# Reshaping a minibinder against a Streptomyces UTRA domain

The starting design is a 74-residue minibinder that lays its fifth and sixth strands alongside strands of its target, a UTRA domain-containing protein from Streptomyces. All structures and binding outcomes here are computed, not measured.

Target sequence: MSIVEPPAHVRDALALPDDGLAVARKRIRYIDNRPYALADSCFPQQLVAGTLLMEPRDVAAPGGVLASVGLIQTKYRDEIAVRMPTRHEAELLALPAATPVAEHTRTGYDADGNPLRCMVTILPGDRHKILYEVDTD

Starting binder: MRKYFLILQFSLKLKKNSRKRVKISVEGAKVKIDKKVKGGRLFIKVVIYSKRPYTVKIERPEKFKLVIVFYSSS

Binder strand 5 forms backbone hydrogen bonds with target Y76, D78, I80 and V82, while strand 6 pairs with target Y132 and V134. Binder L6 and L8 rest on target I80, and binder F70 sits in a largely nonpolar patch including target V82, P100, A102 and P124.

Each candidate carries replacements in the binder and is compared with the parent, the best design up to that point.

## V56→S and K57→G

Do V56→S and K57→G compromise binding? Yes, it is predicted to weaken, and no reliable pose emerges. In the parent's strand 5, V56 pairs with target I80 and K57 lies against target E79. Serine and glycine favor strands less than valine and lysine, so this edge may loosen.

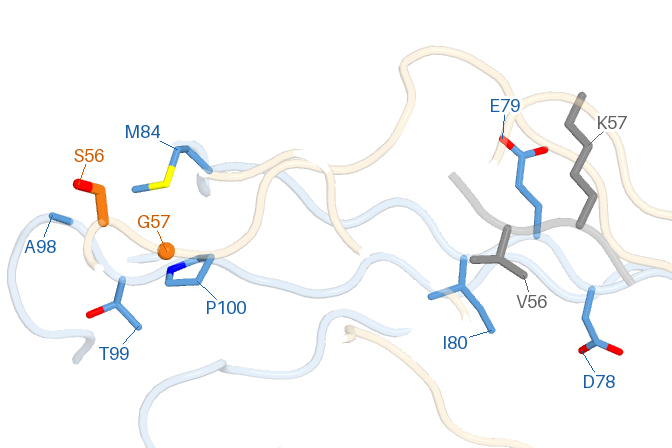
V56→S and K57→G overlaid on the parent's pose near target E79 and I80, with old side chains gray, new ones orange and target residues blue. Here and below, any dashes link polar atoms that lie close in one sampled model; the text counts only contacts that most of the models share.

## I58→N and E59→W

Are I58→N and E59→W bad news? Yes, predicted binding suffers badly, with no dependable placement. Binder I58 normally pairs with target D78, and E59 grazes target Y76 and R77. Asparagine's weak strand preference or tryptophan's bulk could be responsible.

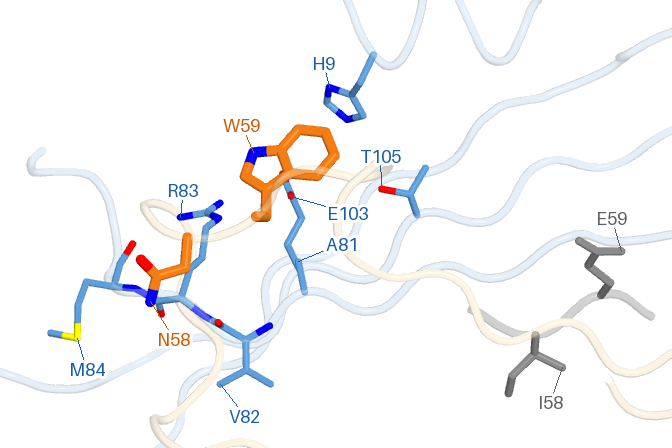
I58→N and E59→W overlaid on the parent's pose, with target V82, R83 and M84.

## I58→K

What is the verdict on I58→K? Unfavorable: predicted binding is weaker and the pose uncertain. Lysine might seem a natural partner for target D78, but the parent's bond there uses the backbone. A long, flexible side chain may support that pairing less well than a branched one.

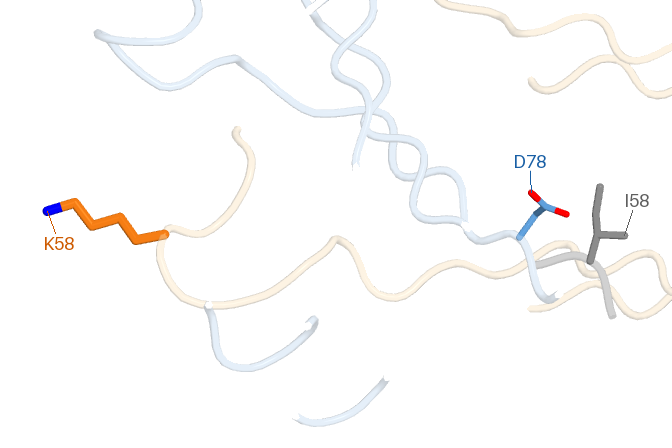
I58→K overlaid on the parent's pose beside target D78.

## R60→I and K65→F

Do R60→I and K65→F hurt binding? Yes, severely in the prediction, which finds no convincing pose. Binder R60 in strand 5 forms a salt bridge with target D78, as does K65 in strand 6 with target E133. Nonpolar side chains can supply neither, a plausible cause.

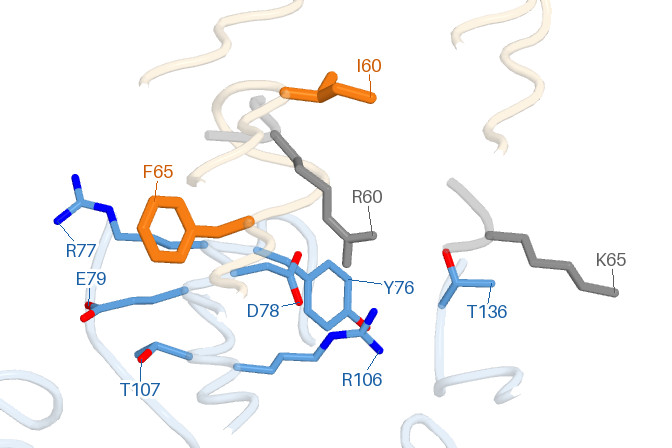
R60→I and K65→F overlaid on the parent's pose near target Y76, D78 and R106.

## L6→K and F70→N

Do L6→K and F70→N spell trouble? Yes, modelled binding falls and the placement becomes unreliable. Binder L6 covers target I80, and F70 fills the patch around target V82 and P124. Both replacements offer polar groups to greasy surfaces, which probably suits neither.

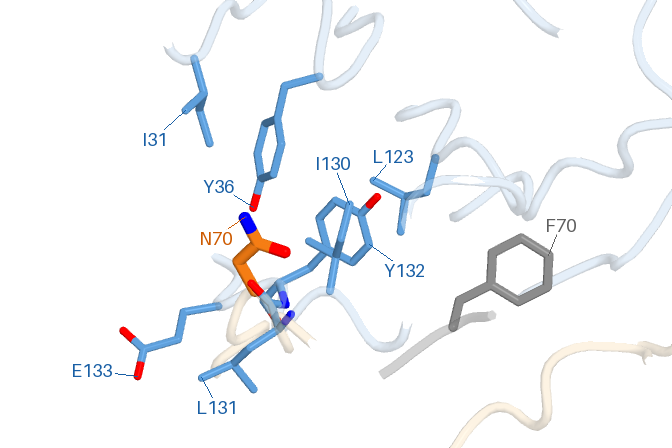
F70→N overlaid on the parent's pose, with target L123, I130 and Y132.

## V56→A and E59→A

How do V56→A and E59→A fare? Predicted binding is about unchanged, though the pose differs. Binder A56 keeps the backbone bond to target I80, while A59 lacks glutamate's light touch on target Y76 and R77. Neither original side chain seems essential here, and the parent stays.

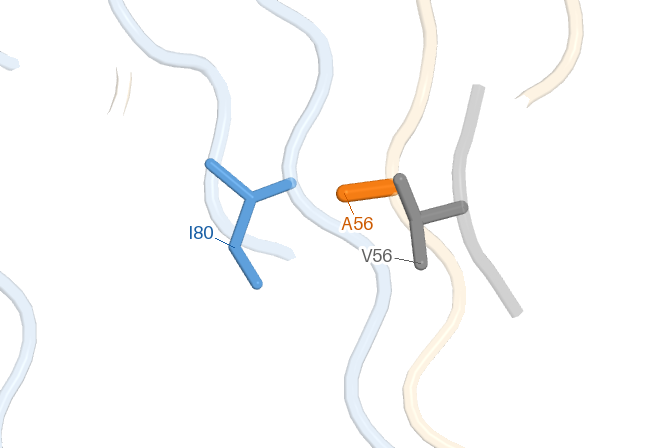
V56→A beside target I80.

## K51→S

Does K51→S compromise binding? No, it is a predicted improvement, and this candidate becomes the parent. Neither residue at this loop position makes steady contact with the target. Elsewhere, binder F64 loses its hydrogen bond to target T136 and binder S72 leaves target P100, so the contacts do not explain the gain.

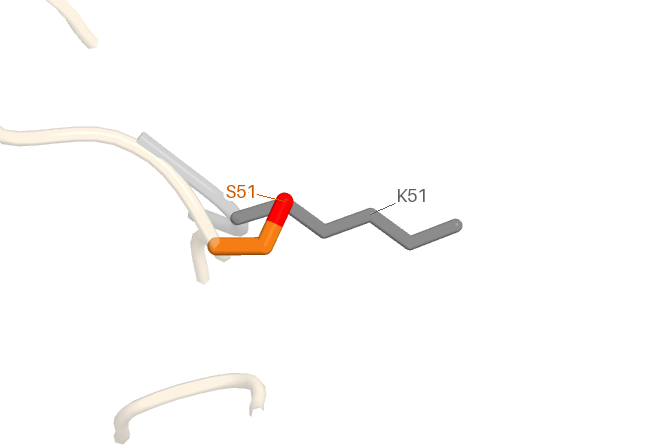
K51→S, with no target residue close enough to draw.

## I58→V and F64→H

Are I58→V and F64→H bad news? Yes, computed binding drops. Binder V58 keeps its backbone bond and now leans on target D78 and Y132, while loop residue H64, like the phenylalanine, only brushes the target. The pose shifts, however: binder Y4 reaches target R83 and M84, but L8 leaves target I80 and K63 leaves target Y76 and T136. Those losses may outweigh the gains.

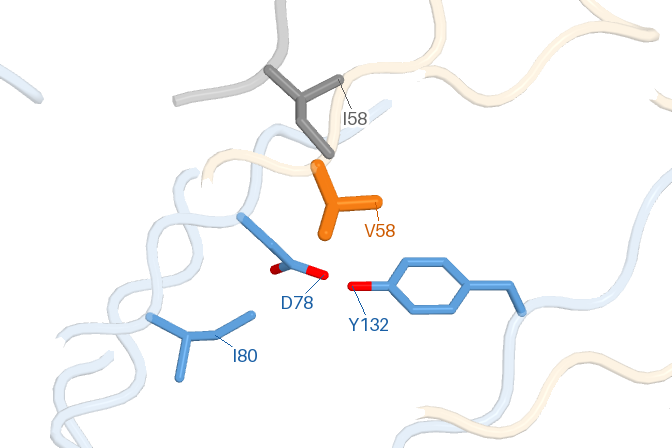
I58→V among target D78, I80 and Y132.

## E62→S and V67→E

What is the verdict on E62→S and V67→E? Favorable: predicted binding improves, and both carry forward. Binder E62 hardly meets the target, whereas S62 hydrogen-bonds to the backbone of target Q73 and T74 and nestles against Y76. A small polar residue plausibly lets this loop approach closely. In strand 6, position 67 trades target L131 for I130 and Y132, so either replacement could contribute.

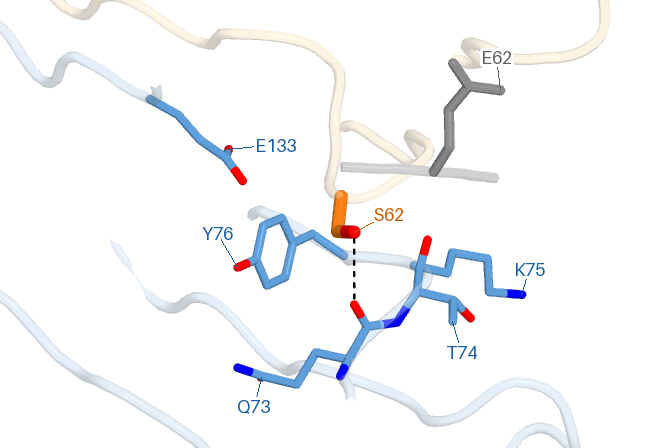
E62→S beside target Q73, T74, K75 and Y76.

## L66→Q

Does L66→Q weaken binding? Yes, sharply, according to the prediction. Binder L66 only skims target D78, H104 and L131. Q66 pairs with the backbone of target Y132, and its strand 6 neighbors gain backbone bonds too, but binder I68 leaves target H104. Leucine may support nonpolar packing that extra hydrogen bonds cannot replace.

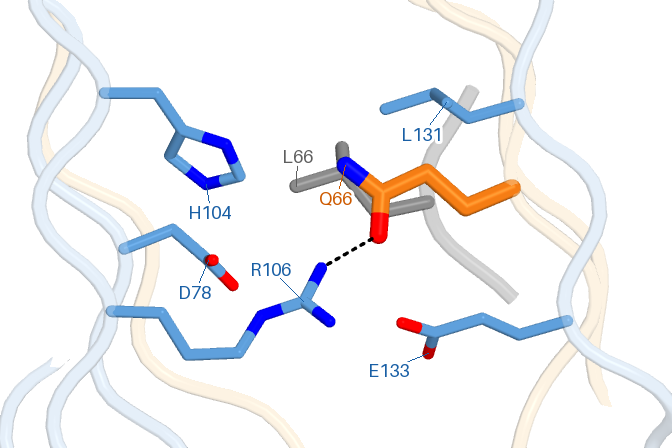
L66→Q near target D78, H104 and L131.

## L6→F and V56→F

Are L6→F and V56→F unwelcome? Yes, predicted binding suffers greatly. Both rings lie on target I80, but binder L8 loses its hold there. Binder E59 also loses a salt bridge to target R77, which now has the like-charged binder K57 nearby. The rings probably crowd this part of the interface.

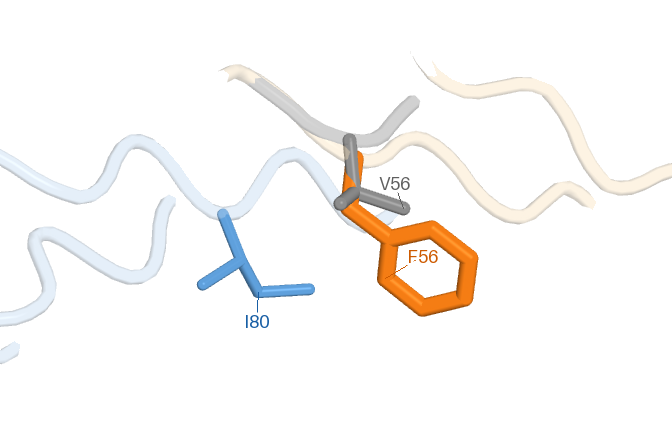
V56→F against target I80.

## Y54→I and E67→W

Where do Y54→I and E67→W leave binding? Much weaker, as modelled. In strand 5, I54 retains tyrosine's backbone bond and packing with target V82. Binder W67 keeps target Y132 but loses I130, and binder K57 approaches the like-charged target R77. These modest changes do not fully explain so large a drop.

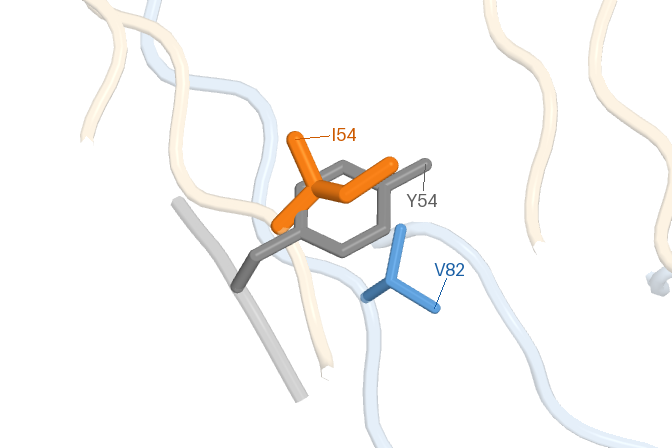
Y54→I beside target V82.

## I24→L and I58→T

Do I24→L and I58→T compromise binding? No, it is predicted to improve, and both join the parent. Binder position 24, in strand 2, has no steady target contact either way. T58 keeps the backbone bond to target D78 and adds a side-chain hydrogen bond, while binder E59 gains a salt bridge to target K75. Threonine combines strand-friendly branching with a hydroxyl suited to aspartate, making it the likelier contributor, though it is not tested alone.

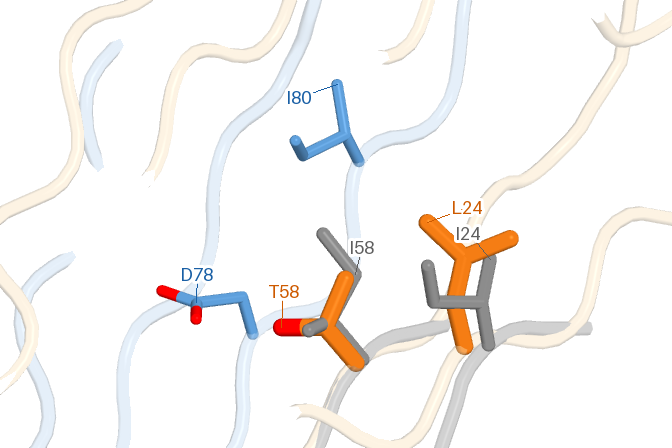
I58→T and I24→L, with target D78 and I80.

## R60→I and F70→Y

Are R60→I and F70→Y bad news? Yes, expected binding falls steeply. Binder I60 still pairs with target Y76 but gives up the salt bridge to target D78. Binder Y70 keeps most of its patch but loses target P100. The missing polar partner, a hydroxyl in nonpolar surroundings, or both could be costly.

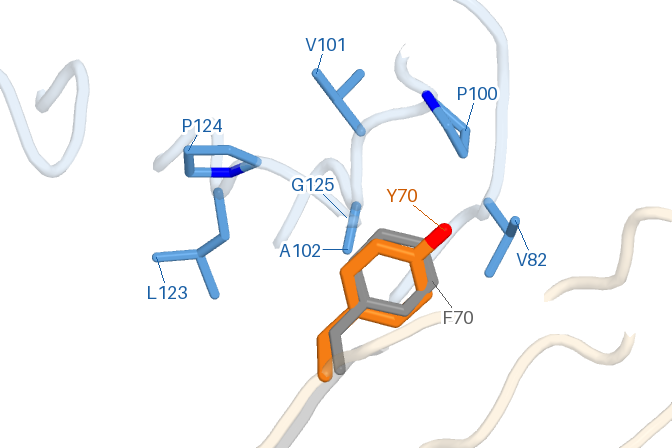
F70→Y among target V82, P100, A102 and P124.

## G39→N

What is the verdict on G39→N? Neutral: predicted binding is essentially unchanged, and the parent stays. This binder loop position makes no lasting target contact with either residue.

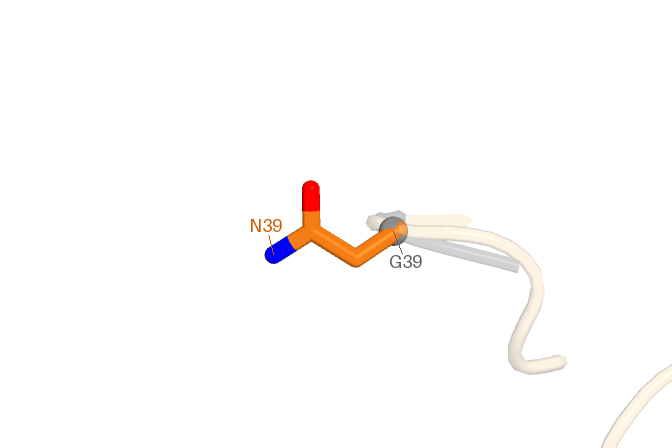
G39→N, with no target residue near enough to draw.

## E27→K and R60→Y

Do E27→K and R60→Y compromise binding? No, the prediction roughly matches the parent, which is retained. Binder position 27, in strand 2, has no steady target contact. Y60 keeps arginine's contacts with target Y76, swaps the salt bridge to D78 for a hydrogen bond, and removes a positive charge near target R106. Binder T58 loses its side-chain bond to D78. Position 60 may therefore need a polar group for D78 more than a charge.

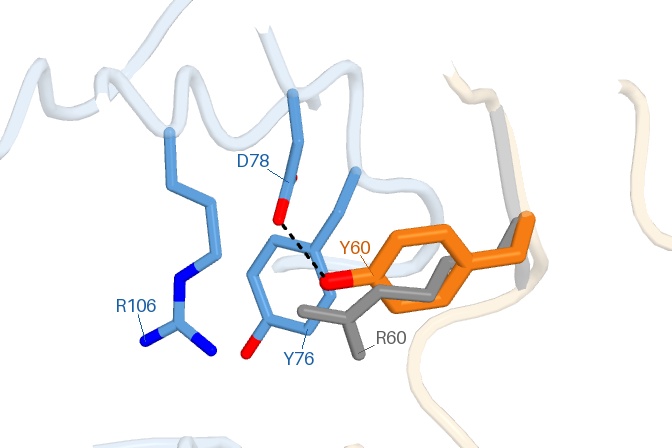
R60→Y among target Y76, D78 and R106.

## L8→E and S62→P

Do L8→E and S62→P spell trouble? Yes, predicted binding is far weaker, with no trustworthy pose. Glutamate puts a charge where binder L8 covers target I80. Proline lacks both the hydroxyl and the backbone NH that binder S62 can offer target Q73 and T74. Either could undo the fit.

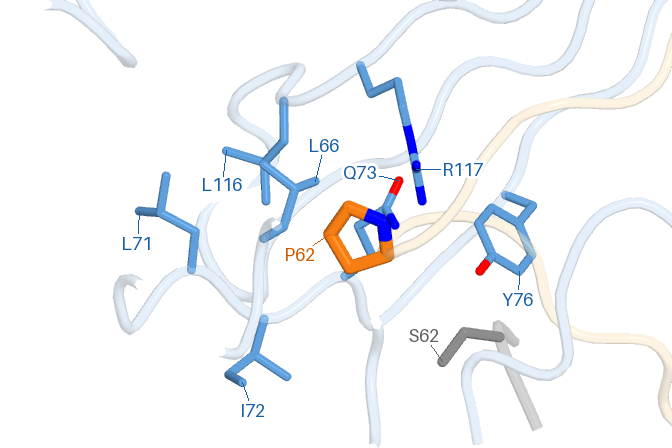
S62→P overlaid on the parent's pose near target Q73 and Y76.

## What this target wants

The best design carries I24→L, K51→S, I58→T, E62→S and V67→E. Its predicted binding is far better than the starting design's, with a confidently modelled interface.

Final binder: MRKYFLILQFSLKLKKNSRKRVKLSVEGAKVKIDKKVKGGRLFIKVVIYSSRPYTVKTERPSKFKLEIVFYSSS

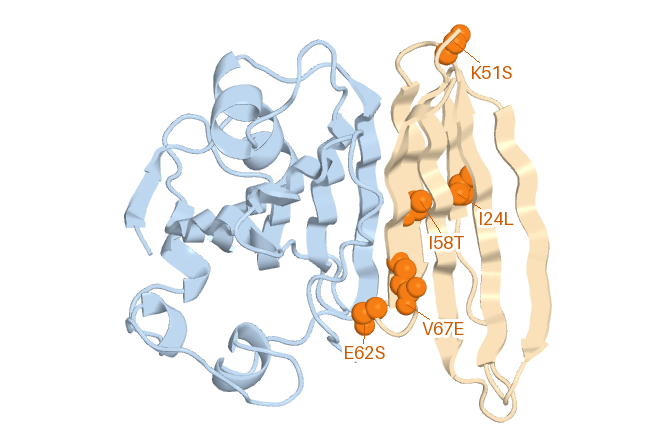
The final complex, with the target pale blue, the binder pale orange and side chains that differ from the start as orange spheres.

The predictions favor a binder that pairs strand 5 with target Y76 through V82 and sets strand 6 along target I130 through Y132. Polar side chains suit the Y76 end: threonine at binder 58 and arginine or tyrosine at 60 for target D78, and a small serine at 62 for the backbone of target Q73 and T74.

Nonpolar packing suits the other end, with leucines at binder 6 and 8 on target I80 and phenylalanine at 70 in the patch around target V82 and P124. The best design also keeps binder Y54, L66 and E67, and has serine at 51 for a predicted gain that remains unexplained.

The predictions disfavor lysine at binder 58 and glutamine at 66. With less certainty, since these replacements come in pairs, they also discourage charges or extra rings against target I80, polar groups at binder 70, isoleucine at 60, and glycine or proline at the positions that pair with or flank the target's strand.